Researcher: The nanobody covers a patch of a predicted Vibrio hydrolase where a strand, a loop and neighbouring helices meet.

The target sequence is: MVKRPANFHGGTMHKAILFDWGDTLMIDDKTQQGKMRYWDKIQLVNGASETLRKLSSVYPLYVATGAGDSTIKDIHAAFARAEIDVFIKGYFNRQNIPFLKGSSDFYLAISSALGVKPQELCMIGDSLEKDIIPAKQAGLSAIWLNHHRHTPPPQIVAITQLQALENLLL

The starting binder is: EVQLVESGGGLVQPGGSLTLSCAASGFTISNHFMAWYRQAPGKKRELVAYIFRDGSAKYMKSVKGRFTISRDNAKNSVYLQMNSLRAEDTAVYYCAALGVAPPGNYWGQGTLVTVSS

The two are predicted to dock like this:
């Protein structure tokens, strides 16, 4: 059971939620080649569809990815194959945010693109190095999807299943 | 129909100046990132400068201090003031509106800048 940490400000403060793509919403299957939109099999991370549906009723949802080989049209097509594109307002990658995802500048640029303050955004991802730490450095809230149940670093809000986001953000 | 039309390119001597303009139609730029890219012969298209909705801007290192990007939302236009031009600035310059959903970015047709003595 996941409870809202005392130092986490969800719900009323956030105006948009950002999700990483690979191993956060869709399984990054290393046995497949090329762009995910053309894979033989596309798989969702457990709970992704239900969680996106519930959160999208309250927040605009965006994808923030380091995937550089896929265009925005390619990413949208992969989401459409998984029938979760309807919950997503937009997609950010190197084609529209010309900073590396592992930098705080990437997240600051998204804040400016959306016309919101960094503190009004929440980043959700599975990588401490590329998703969580840079987002926090930019002033965003961040929630780490800790698939492997490693001990969370101090001051990092972590979940092991996407469904836990309901308790933190709704 | 969305269009971006660049103008103001031409031949200029090293050390000279040019102002590029980008007029948008079919949408309002007030809600968009706007950017200038350039492509020199035989090279990949590269970012030159971009401007956020709030008017703040970022520049590639080689043009910082020489180029200034600006926007005029009332005229639905973006500008690139290029000063202290160098031969390596020779390129086709493209205006772009950055999109977060399909179809993605919108591009102009480009305007040629040649810096030559």
């Amino acid at each position: 059971m996941v409870k809202r940490p005392a130092n986490f400000h969800g719900g009323t403060m956030h105006k948009a939620i950002l999700f990483d793509w690979g191993d956060t919403l869709m399984i990054d299957d290393k046995t497949q080649q090329g762009k995910m939109r053309y894979w033989d099999k596309i798989q969702l991370v457990n709970g992704a569809s239900e969680t996106l549906r519930k959160l999208s009723s309250v927040y605009p949802l965006y994808v923030a990815t380091g995937a550089g080989d896929s265009t925005i049209k390619d990413i949208h097509a992969a989401f459409a194959r998984a029938e979760i594109d309807v919950f997503i307002k937009g997609y950010f990658n190197r084609q529209n945010i010309p900073f590396l995802k592992g930098s705080s500048d990437f997240y600051l640029a998204i804040s400016s693109a959306l016309g919101v303050k960094p503190q009004e955004l929440c980043m959700i991802g599975d990588s401490l190095e590329k998703d969580i730490i840079p987002a926090k450095q930019a002033g965003l809230s961040a929630i780490w999807l800790n698939h492997h149940r490693h001990t969370p670093p101090p001051q990092i809000v972590a979940i092991t299943q996407l469904q836990a986001l309901e308790n933190l953000l709704l | 129909e969305v269009q971006l039309v660049e103008s103001g390119g031409g031949l200029v001597q090293p050390g000279g100046s040019l102002t590029l303009s980008c007029a948008a139609s079919g949408f309002t730029i007030s809600n968009h990132f706007m950017a200038w890219y350039r492509q020199a012969p035989g090279k990949k298209r590269e970012l030159v400068a971009y401007i956020f909705r709030d008017g703040s801007a970022k520049y590639m290192k080689s043009v910082k201090g020489r180029f200034t990007i600006s926007r005029d939302n009332a005229k639905n236009s973006v500008y690139l003031q290029m000063n202290s031009l160098r031969a390596e600035d020779t390129a086709v310059y493209y205006c772009a509106a950055l999109g977060v959903a399909p179809p993605g970015n919108y591009w102009g047709q480009g305007t040629l800048v040649t810096v030559s003595s």

How do they fit together?

Modeller: Every structure and effect here comes from a model's prediction of the interface, with nothing measured. Numbering is sequential along each chain, without an antibody scheme. The binder's CDR3 meets the target's Gly90–Phe92 strand and loop residues Gln95 and Asn96. CDR1 and CDR2 cover the rest of that loop and the helix carrying Ala109, Ser112 and Ala113.

Researcher: With that as the parent sequence, what does V100P in CDR3 do?

Modeller: Predicted affinity decreases. Binder Val100 rests against target Gly90 and Phe92 and shares a backbone hydrogen bond with Tyr91. Proline restricts the backbone, but the model cannot place this variant reliably, so contacts offer no explanation. The parent sequence stays.

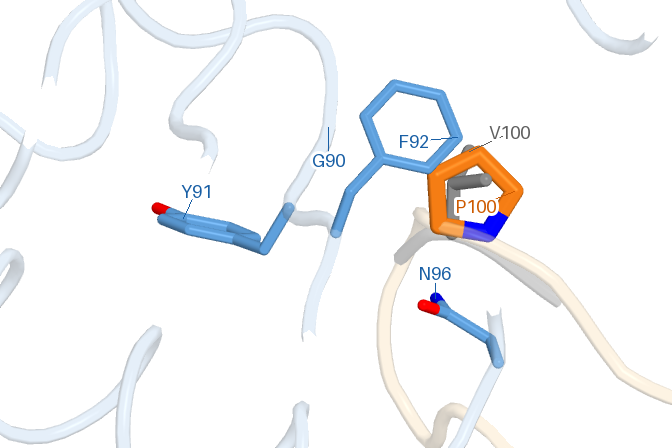
V100P beside target Gly90, Tyr91 and Phe92, with the old side chain gray, the new one orange and the target blue. Only one of the repeated predictions is pictured each time, with dashes for its possible hydrogen bonds; a bond that most other predictions lack is treated as absent in the text.

Researcher: What about V100P together with F33N in CDR1?

Modeller: That pair is expected to enhance affinity greatly. Binder Phe33 lies against target Ile97 and Ala113, whereas Asn33 hydrogen-bonds to Ser112 and the Ala109 backbone while still touching Ala113. Binder Pro100 keeps valine's contacts and adds packing against target Tyr62 and Tyr91. Only F33N separates this from the previous variant, suggesting that the helix suits a small polar partner. This becomes the parent sequence.

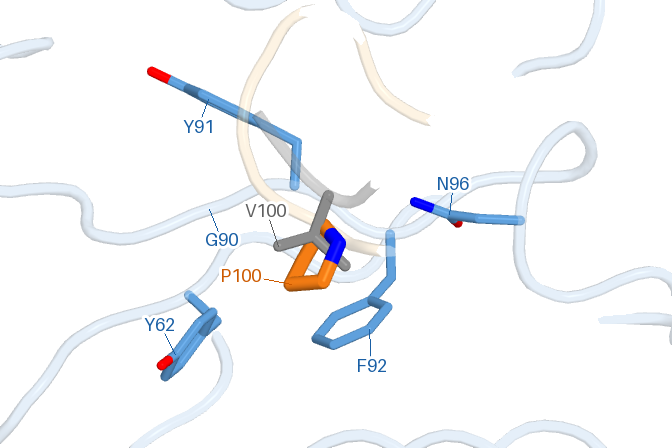
V100P among target Tyr62, Gly90, Tyr91 and Phe92.

Researcher: How do L98S and G104I, both in CDR3, fare?

Modeller: The binder is far less likely to bind, by the model. Its Ser98 trades leucine's packing against target Asn96 for a hydrogen bond to that residue's backbone. Binder Gly104 grazes target Ile72, while Ile104 finds no lasting partner. Binder Tyr50 and Gly99 also lose hydrogen bonds to Asn96, which may outweigh the new bond. Neither change is kept.

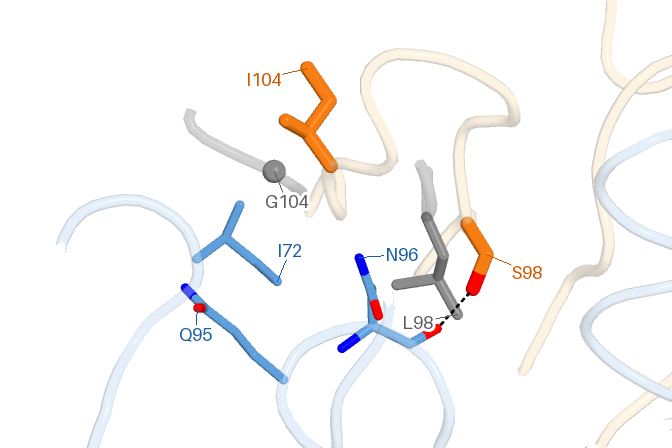
L98S and G104I with target Ile72, Gln95 and Asn96.

Researcher: And R53L in CDR2 with N105E in CDR3?

Modeller: Predicted affinity falls sharply, so both are dropped. Binder Leu53 retains arginine's backbone hydrogen bond to target Ser112 but loses Ala113. Binder Asn105 bonds to the target's Gln95 backbone and touches Asn96, while Glu105 engages only Gln95. A charged glutamate cannot donate a hydrogen bond as asparagine can, though either change could be responsible.

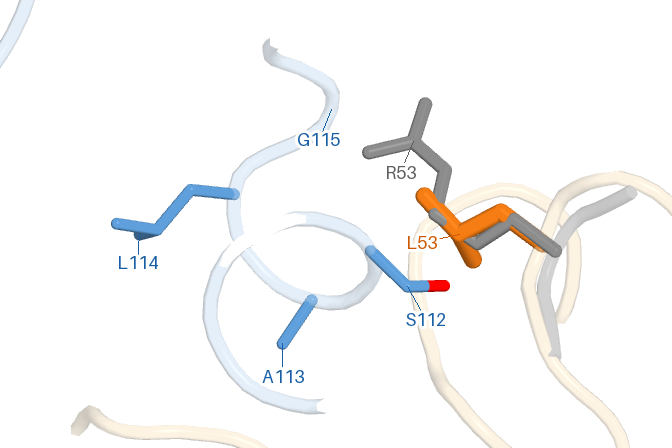
R53L near target Ser112, Ala113, Leu114 and Gly115.

Researcher: What does F52H in CDR2 do alone?

Modeller: It is expected to reduce affinity. Binder Phe52 contacts target Phe99, Ala109 and Ser112. Histidine adds a hydrogen bond to Ser112 but loses Phe99, and binder Tyr50 loses its bond to target Asn96. Aromatic packing seems worth more here than added polarity, and Phe52 stays.

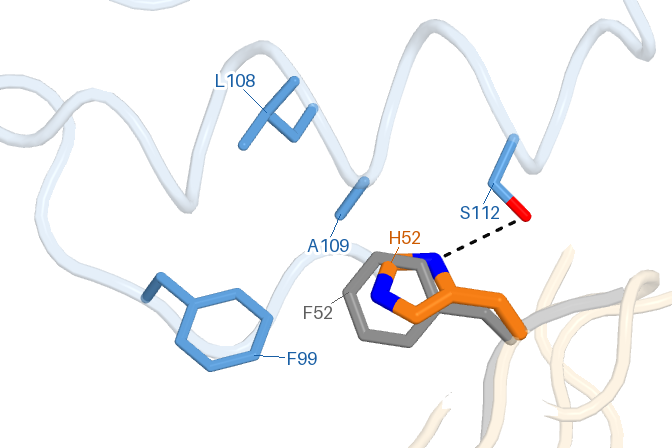
F52H with target Phe99, Leu108, Ala109 and Ser112.

Researcher: The next step pairs G99T and N105G in CDR3. What happens?

Modeller: Predicted affinity increases, and both changes enter the parent sequence. Binder Thr99 keeps glycine's backbone hydrogen bond to target Asn96. Binder Gly105 gives up asparagine's contacts, while Pro103 gains a backbone bond to target Gln95. Threonine may steady the loop, but this step cannot separate the changes.

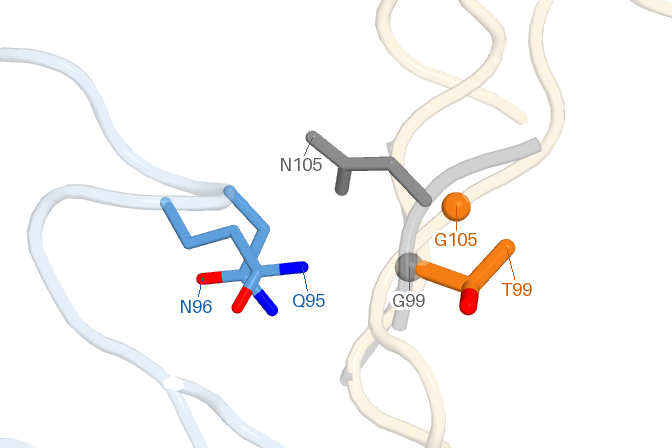
G99T and N105G beside target Gln95 and Asn96.

Researcher: What follows from K58W in CDR2 with P102T in CDR3?

Modeller: By the model, binding becomes much less likely. In the parent sequence, Lys58 leans on target Phe99 and forms a salt bridge with Asp105, while binder Pro102 fits against target Ile72, His76 and Tyr91. The changes remove a charge and a rigid ring, but the variant's placement is too uncertain to assign blame. Neither is retained.

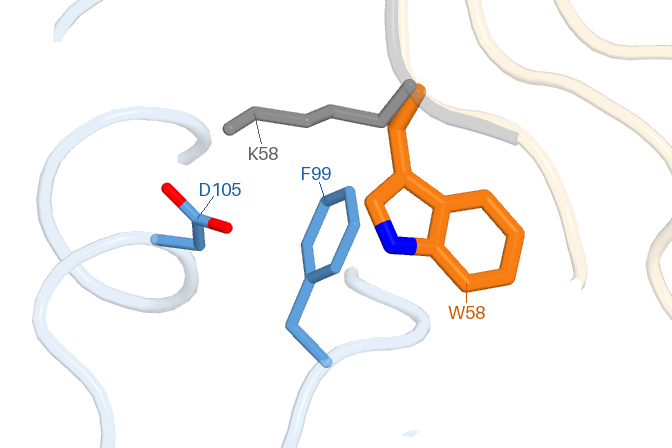
K58W, overlaid on the parent's pose, near target Phe99 and Asp105.

Researcher: How about A101L and P102R, neighbours in CDR3?

Modeller: They are expected to reduce affinity greatly and are set aside. Binder Ala101 only brushes target Ile72, and Leu101 reaches target Lys89 instead. Binder Arg102 holds none of proline's contacts, and Pro100 loses its backbone bond to target Tyr91. The larger side chains may pull the loop off the strand.

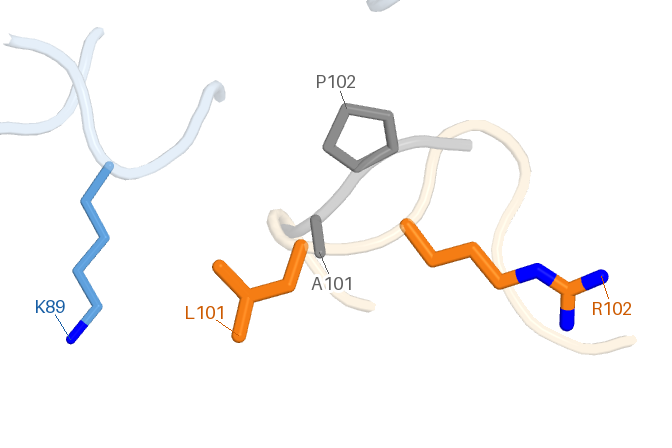
A101L and P102R near target Lys89, with the old binder overlaid on the new pose.

Researcher: And K58S in CDR2 with G104P in CDR3?

Modeller: Predicted affinity decreases steeply, leaving the parent sequence unchanged. Serine cannot reproduce binder Lys58's salt bridge to target Asp105. Binder Gly104 only skims target Ile72, Gln95 and Asn96, but may allow a bend that proline forbids. With no dependable structure for the variant, both explanations are tentative.

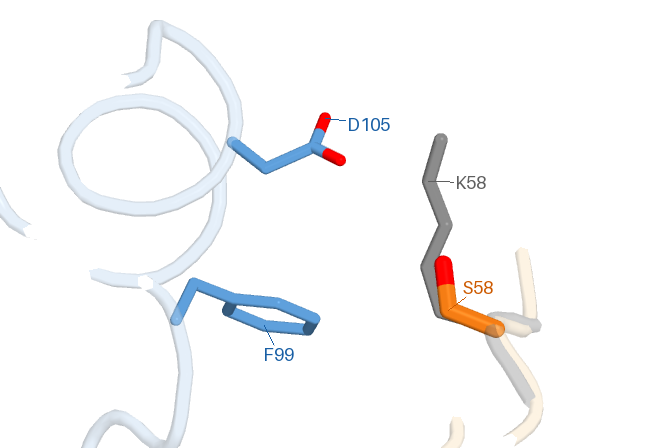
K58S, overlaid on the parent's pose, beside target Phe99 and Asp105.

Researcher: What do F52L in CDR2 and L98Y in CDR3 do?

Modeller: This variant is much less likely to bind, by the model, and is dropped. Binder Phe52 spans target Phe99, Leu108, Ala109 and Ser112, but leucine reaches only Ser112. Binder Tyr98 touches target Asn96, as Leu98 does. Lost packing at position 52 would fit the histidine result, although tyrosine may contribute.

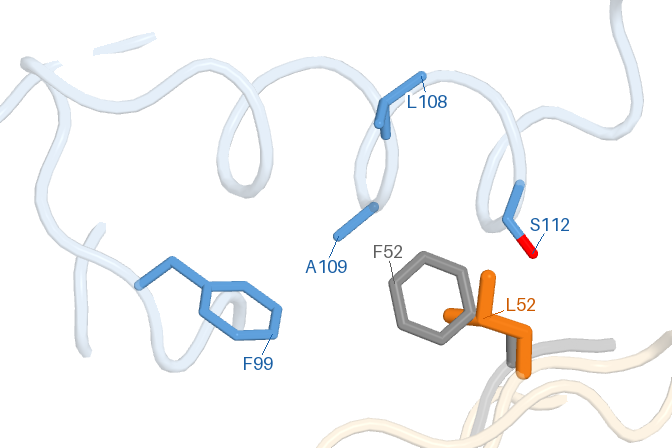
F52L among target Phe99, Leu108, Ala109 and Ser112.

Researcher: What about Y50W in CDR2 with P102N in CDR3?

Modeller: A large loss of affinity is predicted, so neither carries forward. Binder Tyr50 sits against target Pro98, Phe99 and Ala109, where tryptophan may be too bulky. Asparagine may also poorly replace binder Pro102 against target Ile72, His76 and Tyr91. The new contacts remain unresolved.

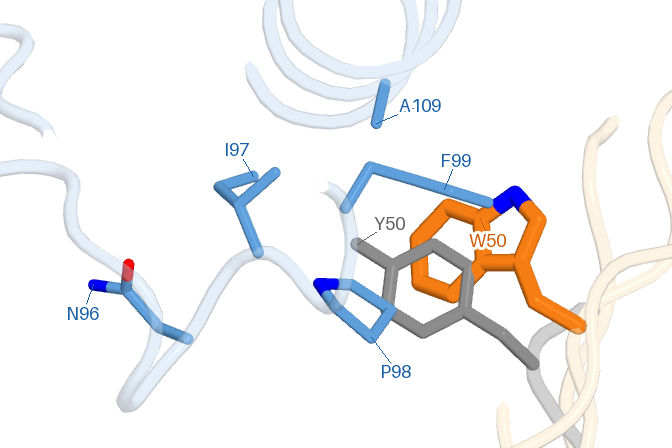
Y50W with target Asn96, Ile97, Pro98, Phe99 and Ala109.

Researcher: How does N33Y in CDR1 fare with K58R in CDR2?

Modeller: The pair is expected to reduce affinity markedly. Binder Tyr33 hydrogen-bonds to target Asn96, abandoning asparagine's bonds to Ala109 and Ser112. Binder Arg58 still touches target Phe99 but loses the Asp105 salt bridge despite its positive charge. Both may loosen the hold on the helix, and neither is kept.

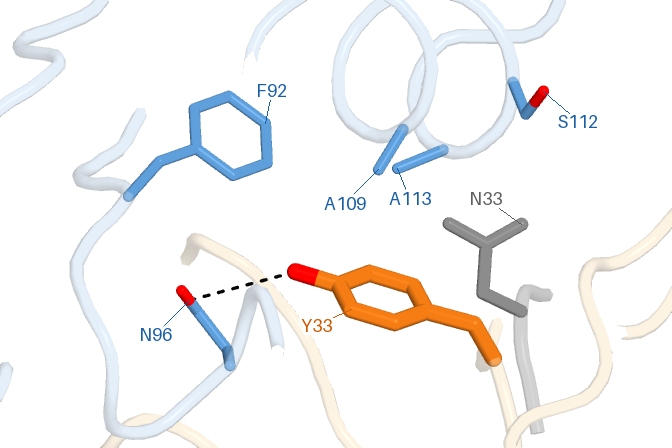
N33Y near target Asn96, Ala109, Ser112 and Ala113.

Researcher: And P100M alone, in CDR3?

Modeller: Predicted affinity decreases. Binder Met100 preserves proline's packing against target Tyr62, Gly90 and Phe92 and its backbone bond to Tyr91, and even reaches Leu114. However, binder Pro102 trades target Tyr91 for Lys73. Loop shape may matter more than extra hydrophobic contact, and Pro100 stays.

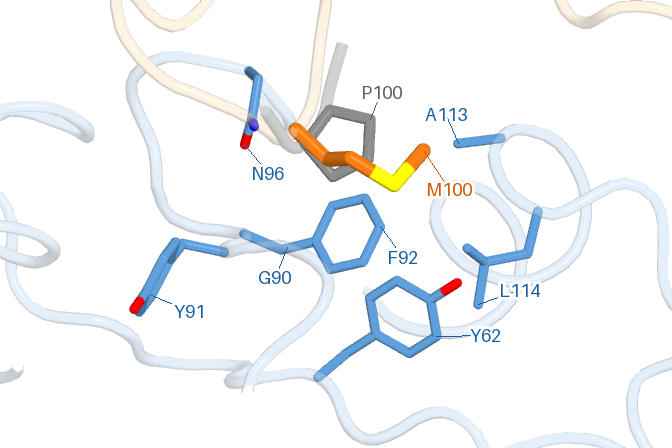
P100M among target Tyr62, Gly90, Tyr91, Phe92 and Leu114.

Researcher: What does G105N, returning asparagine to CDR3, do?

Modeller: The binder is more likely to bind, by the model, and becomes the parent sequence. Where glycine has no stable partner, binder Asn105 bonds to the target's Gln95 backbone and touches Asn96. That apparently outweighs binder Pro103 losing its Gln95 bond and Pro100 trading target Tyr62 for Tyr91 packing. Only Thr99 distinguishes this from the F33N and V100P variant, so threonine also appears helpful.

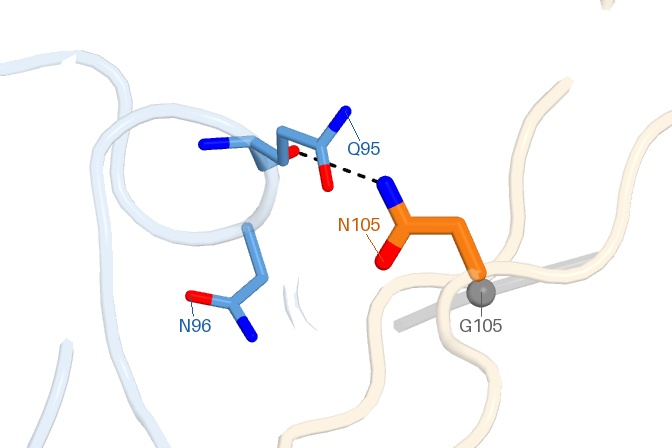
G105N beside target Gln95 and Asn96.

Researcher: What happens with P100F and N105T in CDR3?

Modeller: Predicted affinity drops greatly, and both are discarded. Phenylalanine may crowd the target's Gly90–Phe92 strand, where binder Pro100 fits, and threonine may not reach target Gln95 as asparagine does. The model settles on no clear arrangement, so neither idea is confirmed.

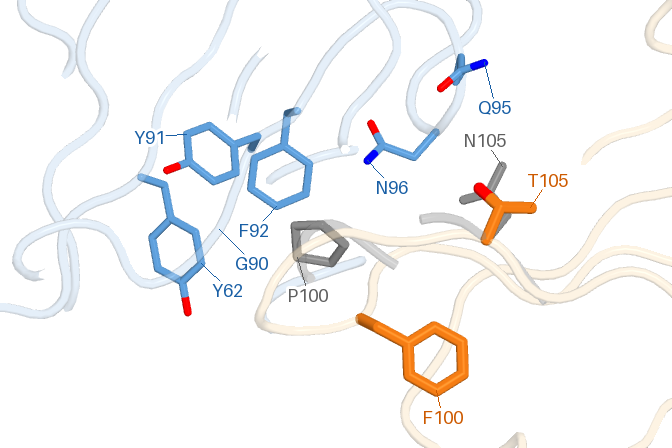
P100F and N105T, overlaid on the parent's pose, near target Gly90, Tyr91, Phe92, Gln95 and Asn96.

Researcher: And F52I in CDR2 with L98H in CDR3?

Modeller: Binding is far less likely, by the model, so the parent sequence stands. Isoleucine removes the binder ring that bridges target Phe99 and the helix, while histidine replaces the leucine resting on target Asn96. Lost packing is plausible, but the variant's contacts cannot be trusted.

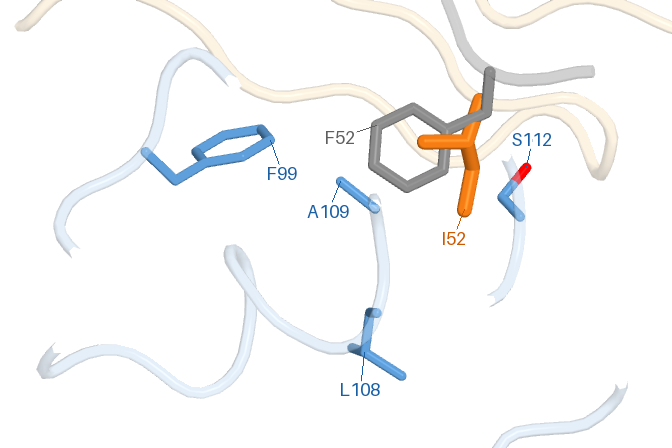
F52I with target Phe99, Leu108, Ala109 and Ser112.

Researcher: Which variant ranks highest overall?

Modeller: The one carrying F33N, G99T and V100P, with Asn105 as at the start. Its predicted affinity is far above the starting binder's, and its interface is modelled confidently.

Its sequence is: EVQLVESGGGLVQPGGSLTLSCAASGFTISNHNMAWYRQAPGKKRELVAYIFRDGSAKYMKSVKGRFTISRDNAKNSVYLQMNSLRAEDTAVYYCAALTPAPPGNYWGQGTLVTVSS

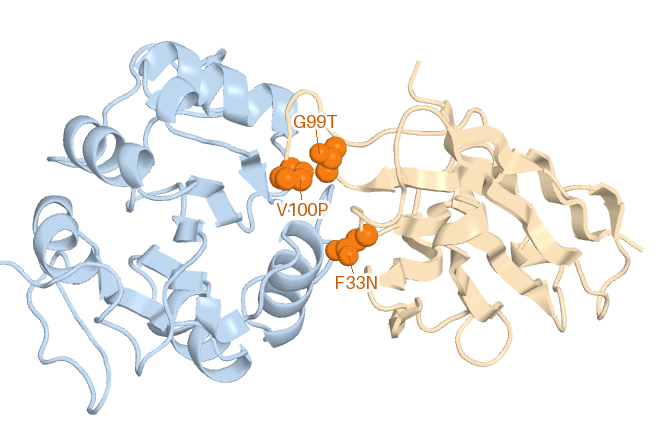
The whole final complex, with the target pale blue, the binder pale orange and side chains differing from the start as orange spheres.

Researcher: What does this target want from a binder?

Modeller: At the target's helix, the predictions favor small, polar Asn33 bonding to target Ala109 and Ser112, and aromatic Phe52 bridging to target Phe99. Binder Lys58 pairs with target Asp105, and binder Arg53 holds target Ser112 and Ala113.

Along the target's loop, they favor binder Leu47 and Tyr50 against target Pro98, with binder Leu98, Thr99 and Asn105 supplying packing and hydrogen bonds around target Gln95 and Asn96. At the strand, they favor compact, rigid residues: binder Pro100, when accompanied by Asn33, bonding to the target's Tyr91 backbone, and binder Pro102 reaching the neighbouring helix.

They argue against bulk at binder positions 33 and 100 and against replacing Phe52. Replacing Tyr50, Arg53, Lys58, Leu98, Ala101, Pro102 or Gly104 also looks unfavorable, though that evidence comes only from paired changes.